# Side-chain substitutions in a minibinder for an Amborella dioxygenase

The target is an isopenicillin N synthase-like Fe(2+) 2OG dioxygenase domain-containing protein from Amborella trichopoda.

Target sequence: MVLGKGWHADISALTLLAQIQPSGLEIRGQDNEWIKAKSIPHSFTIQIGDLMEGYTNGLYKSVENRVVVSGKKEMYSVALAFVSAIEATVQPLPDLVNEQNPAKYEPFNYGNFYRVRRLSNCVKLASENDIVTIHTFKKPTTPAPTAAATVAA

Starting minibinder: GFRTVVEFPKYNADGDIDAEAELVRDGDDDDGDKDDDMKLSDELKKLLEKAAKYLEKAGESPFSDEAEEDFYEAADLFAEAVDLFSKENN

Computed backbone of the complex, before any changes:
């Protein structure tokens, strides 16, 4: 088994992905464990990416994935990715924002986000912290005044 | 605006994604030397294009019953495309 450094969060909102060779696809779970995707013939995975997290105000979280190669040469996949137009502003959808669930992400331009992410892939990263992801646009967590906090004060 | 893109991610022996090998669906006539290792029949391309159109349509009215129906149609077409791709490349 060969572990590559090819992990990433998908840029898209949603990606349908099929592996052509025996799958080495792994998905990172919420506990940071890598989970092997079952290799089911004639099947595909549905993966949530950074745009979905941004548009849904974090209701659906972007999932990291990687491909582990078992000593074989190159592997090919087929993907159908749902993304934004280059000029789009990505921000939480209005219907998902209210007083109890305020916007958690700063607005950003999709074309610029895509361009910066692709540049990071091309030049090989000096560190993983140099990758621009949806978390780059997450608003700082400010302790929200709660009913309990307000009463205690 | 939303778009749907057909991509062919390529993973090298180390498992890294080769960003130069990925293709973005653009409808452009890049009939160059891309995909020499894979068979992309006209039937397969049409299936993928149709799936992409349904996925785009689903995104026009997200969270509606129509979007759910359009998403399932996109998924069914993609599944058919995957089966065809596997047959053509086995």
């Amino acid at each position: 088994m060969v572990l590559g450094k090819g992990w990433h969060a998908d840029i898209s909102a949603l990606t349908l992905l099929a592996q052509i060779q025996p799958s080495g696809l792994e998905i990172r779970g919420q506990d940071n464990e890598w989970i092997k995707a079952k290799s089911i013939p004639h099947s595909f995975t549905i993966q949530i990416g950074d745009l979905m997290e941004g548009y849904t105000n974090g209701l659906y979280k972007s999932v990291e994935n990687r491909v582990v190669v078992s000593g074989k040469k190159e592997m090919y996949s087929v993907a159908l990715a749902f993304v934004s137009a280059i000029e789009a502003t990505v921000q939480p959808l209005p219907d998902l924002v209210n007083e109890q669930n305020p916007a958690k992400y700063e607005p950003f331009n999709y074309g610029n986000f895509y361009r910066v992410r692709r540049l990071s892939n091309c030049v090989k990263l000096a560190s993983e912290n140099d990758i621009v992801t949806i978390h780059t646009f997450k608003k700082p967590t400010t302790p929200a005044p709660t009913a309990a906090a307000t009463v205690a004060a | 605006g939303f778009r749907t893109v057909v991509e062919f991610p390529k993973y090298n022996a180390d498992g890294d994604i080769d960003a130069e090998a990925e293709l973005v669906r653009d409808g452009d006539d890049d009939d160059g030397d891309k995909d020499d290792d894979m068979k992309l029949s006209d039937e397969l391309k049409k299936l993928l294009e149709k799936a992409a159109k349904y996925l785009e349509k689903a995104g026009e009215s997200p969270f509606s019953d129509e979007a759910e129906e359009d998403f399932y149609e996109a998924a069914d077409l993609f599944a058919e495309a995957v089966d065809l791709f596997s047959k053509e490349n086995n």

All structures and binding effects here are model predictions, and experiments might show something different.

## The first strand and the second helix

The first candidate combined P9W and A79L. Pro9, in the binder's first strand, touched target Ser77 and Ala79, while the binder's own Ala79, in its second helix, touched target Phe44. Under these substitutions, the predicted interface became much stronger, and both were carried forward. Trp9 kept proline's partners and its backbone hydrogen bond to target Ser77, and Leu79 spread across target His42, Ser43 and Phe44. Leucine may have buried more surface, and tryptophan suits a strand better than proline, but neither was tested alone.

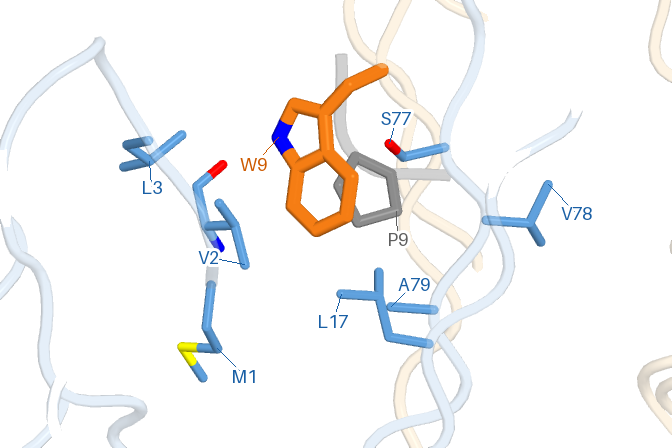
P9W near target Leu17, Ser77, Val78 and Ala79, with the old side chain gray, the new one orange and target residues blue. The close-ups each come from a single predicted structure, whose polar contacts are dashed; some don't hold up in repeat predictions, and the text doesn't count them.

Next came Y11K with D83G. The binder's Tyr11, on the same strand, lay against target Val67, Val69 and Met75, and its helical Asp83 only grazed target His42. Within the binder, these changes sharply decreased predicted affinity. Lys11 kept just the backbone hydrogen bond to target Met75, and Gly83 made no lasting contact. A charged chain probably covered this nonpolar patch poorly, though glycine could also have loosened the helix.

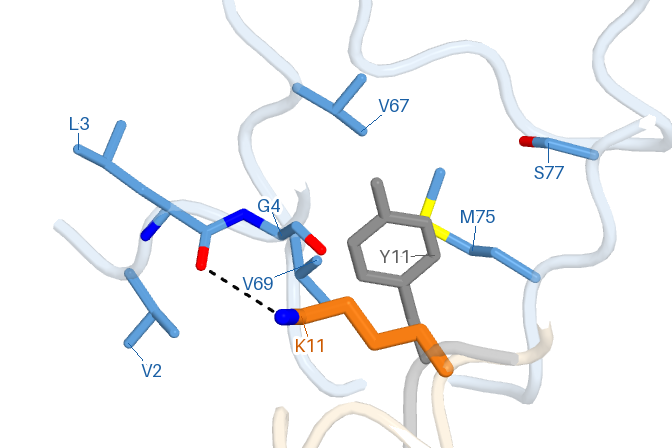
Y11K beside target Val67, Val69 and Met75.

Another candidate replaced the same tyrosine through Y11V and added G15D, at a binder loop glycine that brushed target Val69. For this pair, the computed binding verdict was strongly unfavorable. Val11 still touched target Met75 but reached neither target valine. Asp15 formed a salt bridge with target Lys72, while binder Lys10 lost its bridge to target Glu74. Together with the lysine result, this suggested that position 11 needed a broad side chain, with hydrophobicity alone being insufficient.

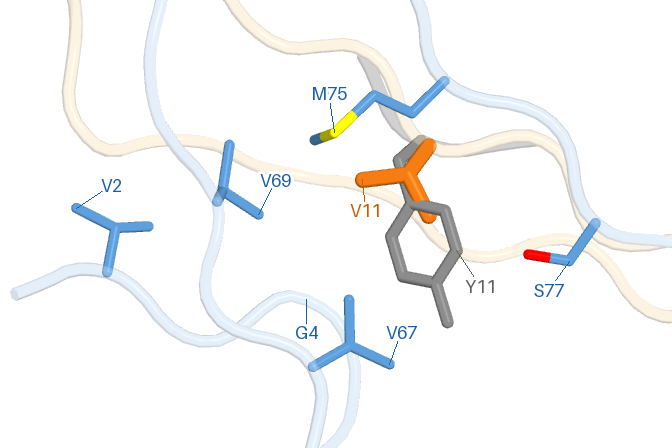
Y11V with target Val67, Val69, Met75 and Ser77.

V5I and K10R both lay in the first strand. Binder Val5 made a backbone hydrogen bond to target Ala81, and Lys10 rested on target Tyr76 and Glu74, forming a salt bridge with the latter. Given these substitutions, predicted binding stayed about level, and neither was kept. Ile5 added a contact with target Val83, and Arg10 reproduced lysine's interactions, as might be expected of such conservative exchanges.

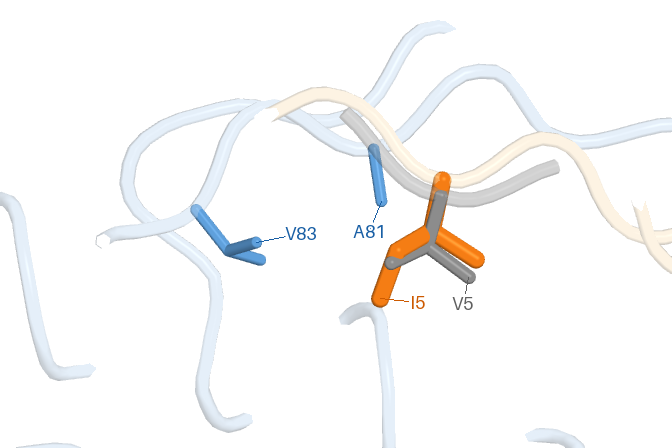
V5I next to target Ala81 and Val83.

K10I replaced that same lysine, alongside A13T at a binder loop alanine that skimmed target Gly71, Lys72 and Lys73. The pair was a large loss for predicted binding. Ile10 held on to target Tyr76 but lost Glu74, while Thr13 settled against target Gly71 and Lys73. Removing a positive charge near the glutamate was a plausible cause, although the threonine may have contributed.

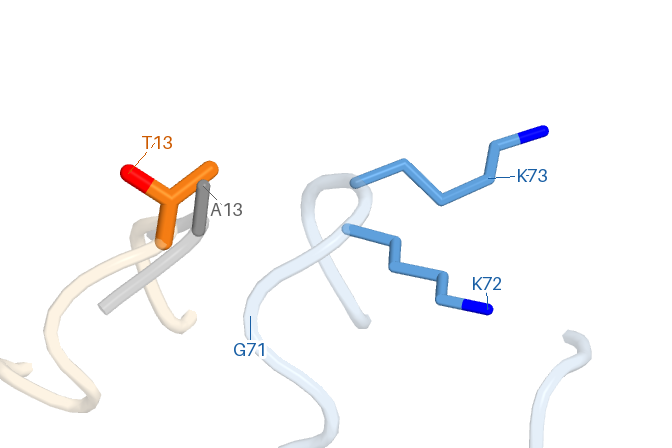
A13T by target Gly71, Lys72 and Lys73.

## The helical face and the strand's ends

F78L and F85N changed phenylalanines in the binder's second helix. Phe78 sat among target Leu16, Ala18, Phe44, Val78, Ala79 and Leu80, and Phe85 covered target Ile20, Tyr76 and Val78. With both replaced, the modelled interface became much weaker. The binder could not be placed reliably, so no new contacts could be described. Shrinking one side chain and making the other polar probably undermined the hydrophobic center of the interface.

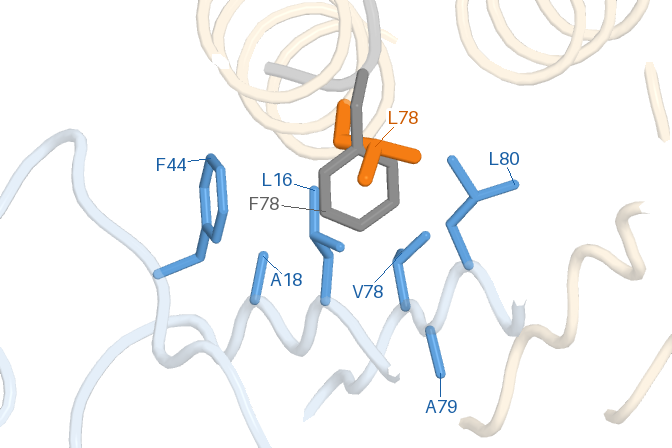
The F78L site among target Leu16, Ala18, Phe44 and Leu80.

The following candidate carried E7D and E56R. Binder Glu7 hydrogen-bonded through its backbone to target Ala79, and Glu56, in the first helix, lay just within reach of target Phe82. These changes did not appreciably alter predicted affinity and were set aside. Asp7 preserved the backbone bond, which need not depend on side-chain length. Arg56 leaned on target Phe82 with no evident benefit.

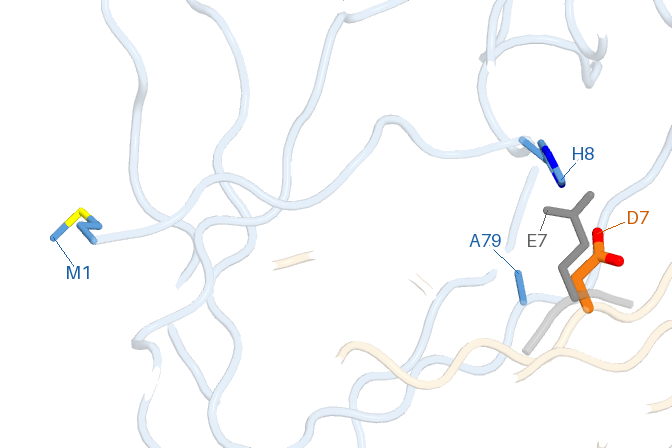
E7D near target His8 and Ala79.

G1L, K10N and M38D came together. Binder Gly1 made a backbone hydrogen bond to target Ala85, Lys10 contacted target Glu74 and Tyr76, and the loop residue Met38 also touched that tyrosine. Here the predicted verdict was heavily unfavorable. Leu1 kept the backbone bond, Asn10 retained only target Tyr76, and Asp38 had no stable partner. Removing a positive charge and adding a negative one may have made this region less suited to target Glu74.

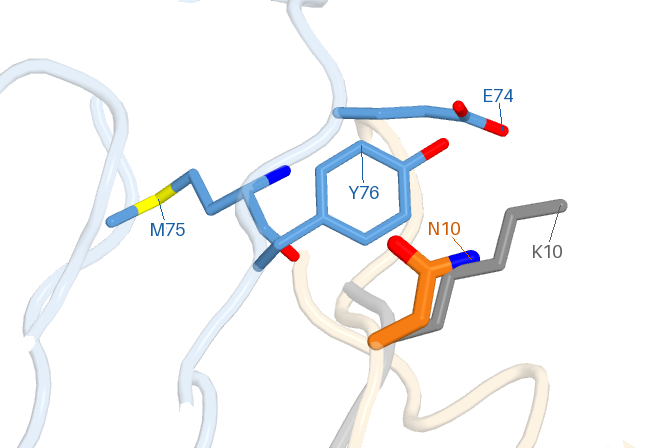
K10N facing target Glu74, Met75 and Tyr76.

Then came N12G, G59L and N89V. Binder Asn12, in a loop, grazed target Val69; Gly59, in the first helix, scarcely reached target Phe82; and Asn89, late in the second helix, rested on target Tyr76. Given this combination, predicted binding rose clearly, and it became the best design so far.

Leu59 now met target Leu14 and Phe82, Val89 stayed on target Tyr76, and Gly12 remained marginal. Binder Tyr11 also gained contact with target Tyr76 and a hydrogen bond to Ser77. Leucine plausibly filled a nonpolar gap and steadied its helix, but its share could not be separated from the others.

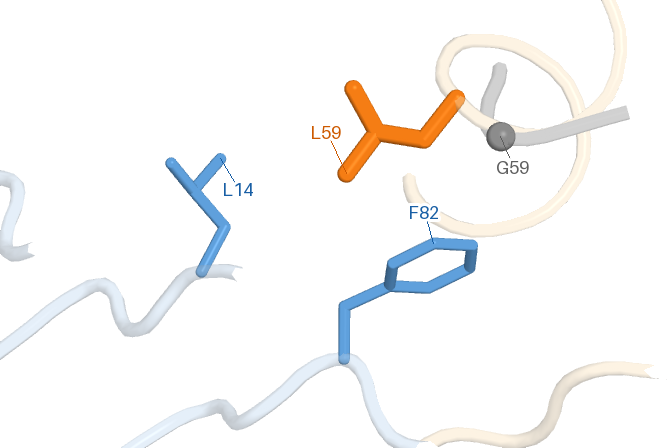
G59L beside target Leu14 and Phe82.

E7S, F78G and L79V were tried on this new background. Binder Glu7 paired with the backbone of target Ala79, Phe78 occupied the patch around target Leu16 and Phe44, and Leu79 lay across target His42, Ser43 and Phe44. The set was a major loss for computed binding, and no dependable bound arrangement emerged. Removing the ring at position 78 was again a likely cause, although glycine and valine are also poor helix formers.

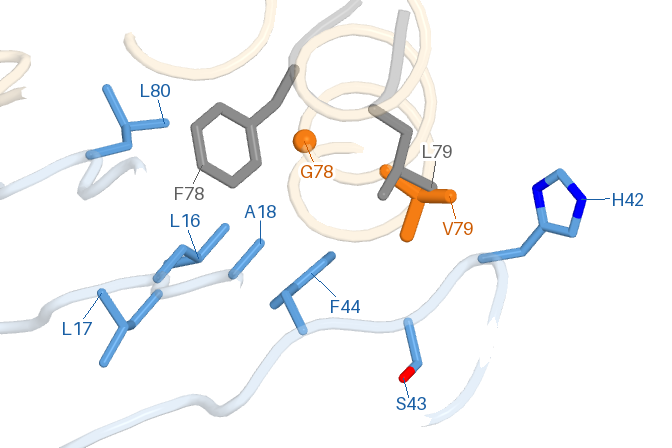
The F78G and L79V sites near target Leu16, Ala18, His42 and Phe44.

## The charged edge around target Glu74

K10R returned with D16E. Binder Lys10 still bridged to target Glu74 and touched Tyr76, whereas the loop residue Asp16 had no persistent target contact. Under these substitutions, the predicted interface was essentially neither stronger nor weaker, so neither was adopted. Glu16 remained unengaged, and Arg10 kept only target Tyr76. The salt bridge itself therefore seemed dispensable, at least while a long, positive side chain remained.

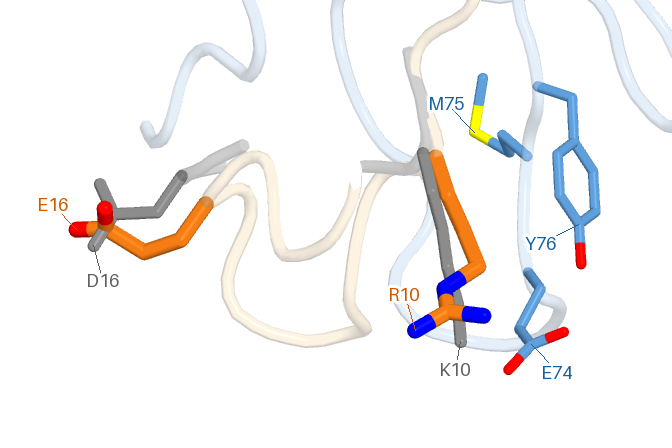
The K10R and D16E candidate, shown at target Glu74, Met75 and Tyr76.

The same lysine substitution, K10R, was next paired with Y72R, at a second-helix tyrosine that did not engage the target. These changes left predicted affinity roughly unaltered, and the best design so far stood. Arg10 touched target Glu74 and Tyr76 without a salt bridge, and Arg72 found no steady partner. Arginine again appeared to be an adequate stand-in for lysine.

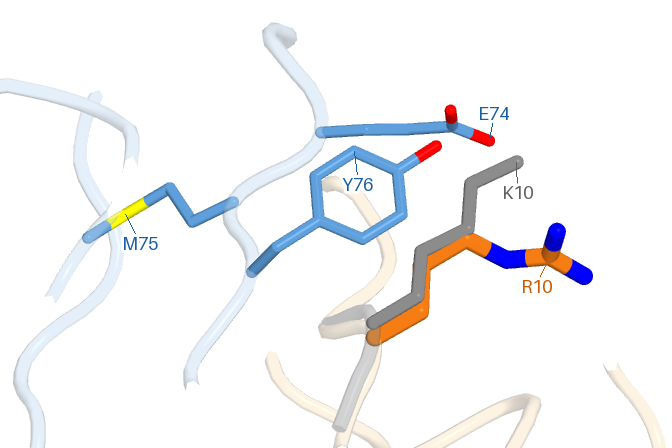
K10R alongside target Glu74, Met75 and Tyr76.

## The patches around target Phe82 and Ile20

D14V, E22D and L59Y formed another candidate. The binder's loop residue Asp14 brushed target Val2, its second-strand Glu22 brushed target Tyr114 and Arg118, and Leu59 contacted target Leu14 and Phe82. The modelled verdict on binding was decidedly unfavorable. Val14 stayed peripheral, Asp22 lost its faint contacts, and Tyr59 kept target Phe82 but not Leu14. Binder Trp9 also lost its packing against target Ser77 and Ala79. Tyrosine may have fitted the gap poorly, though the contacts did not single out a cause.

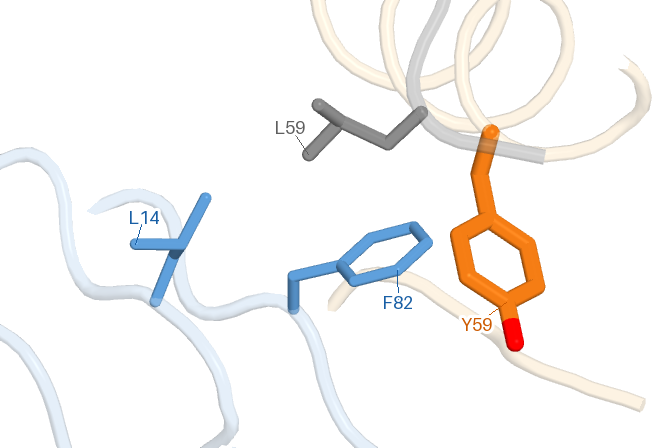
L59Y by target Leu14 and Phe82.

F85L, S86Y and V89L altered the end of the second helix. Binder Phe85 touched target Ile20, Tyr76 and Val78, with Ser86 on the isoleucine and Val89 on the tyrosine. Given these substitutions, predicted binding dropped steeply. Leu85 lost target Tyr76, Tyr86 stayed on target Ile20, and Leu89 touched both. Binder Tyr11 also lost its hydrogen bond to target Ser77. Extra bulk nearby apparently could not replace the ring at position 85, and may itself have crowded the site.

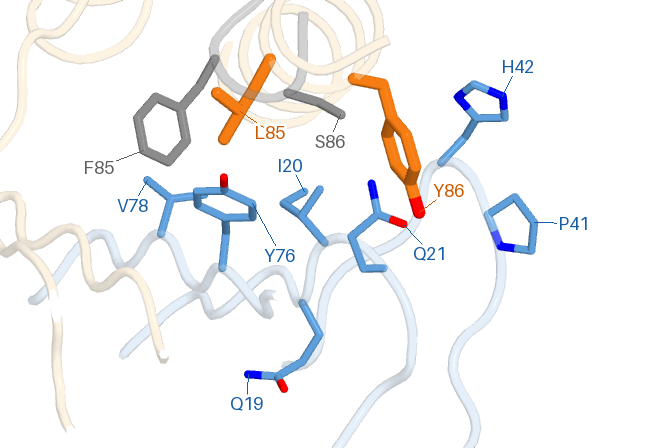
F85L and S86Y around target Ile20, Tyr76 and Val78.

F2T and Y11L replaced aromatics along the first strand. Binder Phe2 lay against target Tyr55 and Phe82, while Tyr11 touched target Gly4, Val67, Met75, Tyr76 and Ser77. The pair was a large predicted loss for binding. Thr2 retained only target Phe82, and Leu11 kept just target Gly4 and the backbone bond to Met75. The strand probably relied on these rings for side-chain packing that backbone pairing could not supply.

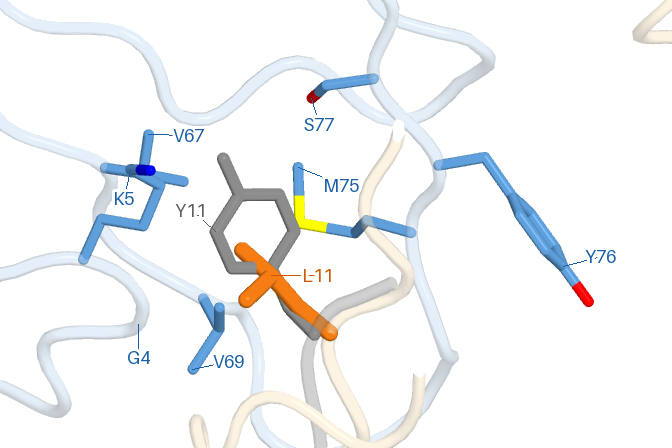
Y11L among target Gly4, Val67, Met75, Tyr76 and Ser77.

F2W enlarged the binder residue on target Tyr55 and Phe82, and L55V shortened a first-helix leucine that touched target Leu16 and Leu80. Under this pair, the computed interface became far weaker. Trp2 kept target Tyr55 but exchanged Phe82 for Ala13 and Val83. Val55 left both target leucines for Phe82, and binder Leu59 lost target Leu14 and Phe82. Either substitution could have disturbed what looked like a closely fitted cluster.

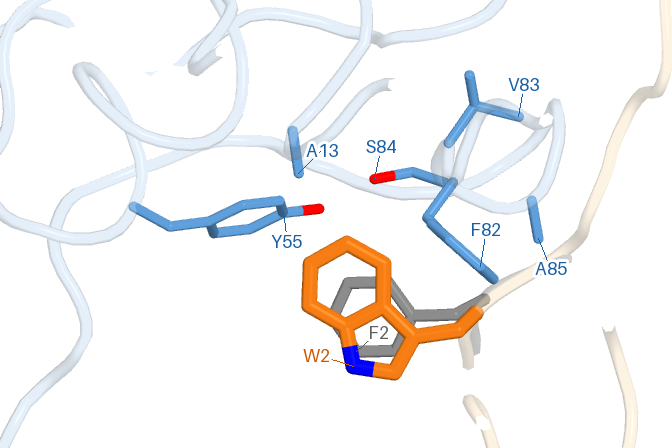
F2W near target Ala13, Tyr55, Phe82 and Val83.

## The whole interface

The best design overall carried P9W, N12G, G59L, A79L and N89V. It was predicted to bind far better than the start, with a confidently modelled interface.

Final minibinder: GFRTVVEFWKYGADGDIDAEAELVRDGDDDDGDKDDDMKLSDELKKLLEKAAKYLEKALESPFSDEAEEDFYEAADLFLEAVDLFSKEVN

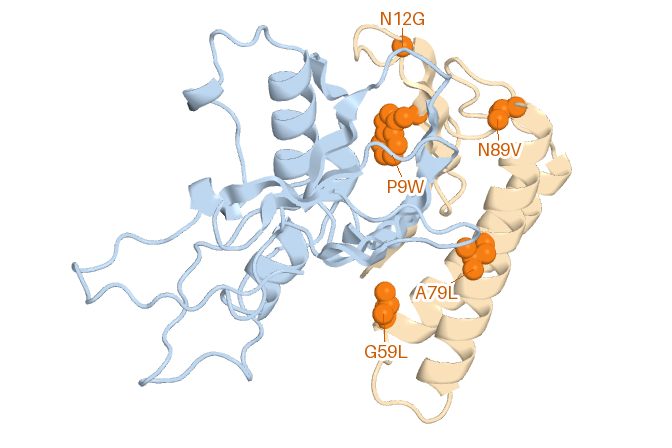
The final complex, with the target pale blue, the binder pale orange and side chains that differ from the start as orange spheres.

Since substitutions always came in groups, the preferences at single positions remain inferences. The predictions favored a binder strand paired with the target backbone from Met75 to Ala85, carrying Phe2, Trp9 and Tyr11 as large ring side chains. Binder position 10 suited lysine or arginine near target Glu74, while positions 5 and 7 tolerated conservative exchanges.

On the binder's helices, the predictions favored Phe78 and Phe85 over the target's hydrophobic sheet, leucines at 55 and 59 near target Leu14, Leu16 and Leu80, Leu79 against target Phe44, and Val89 on target Tyr76. They argued against shrinking the binder's rings at 2, 11, 78 and 85, removing the positive charge at 10, or fitting bulkier aromatics at 2, 59 and 86.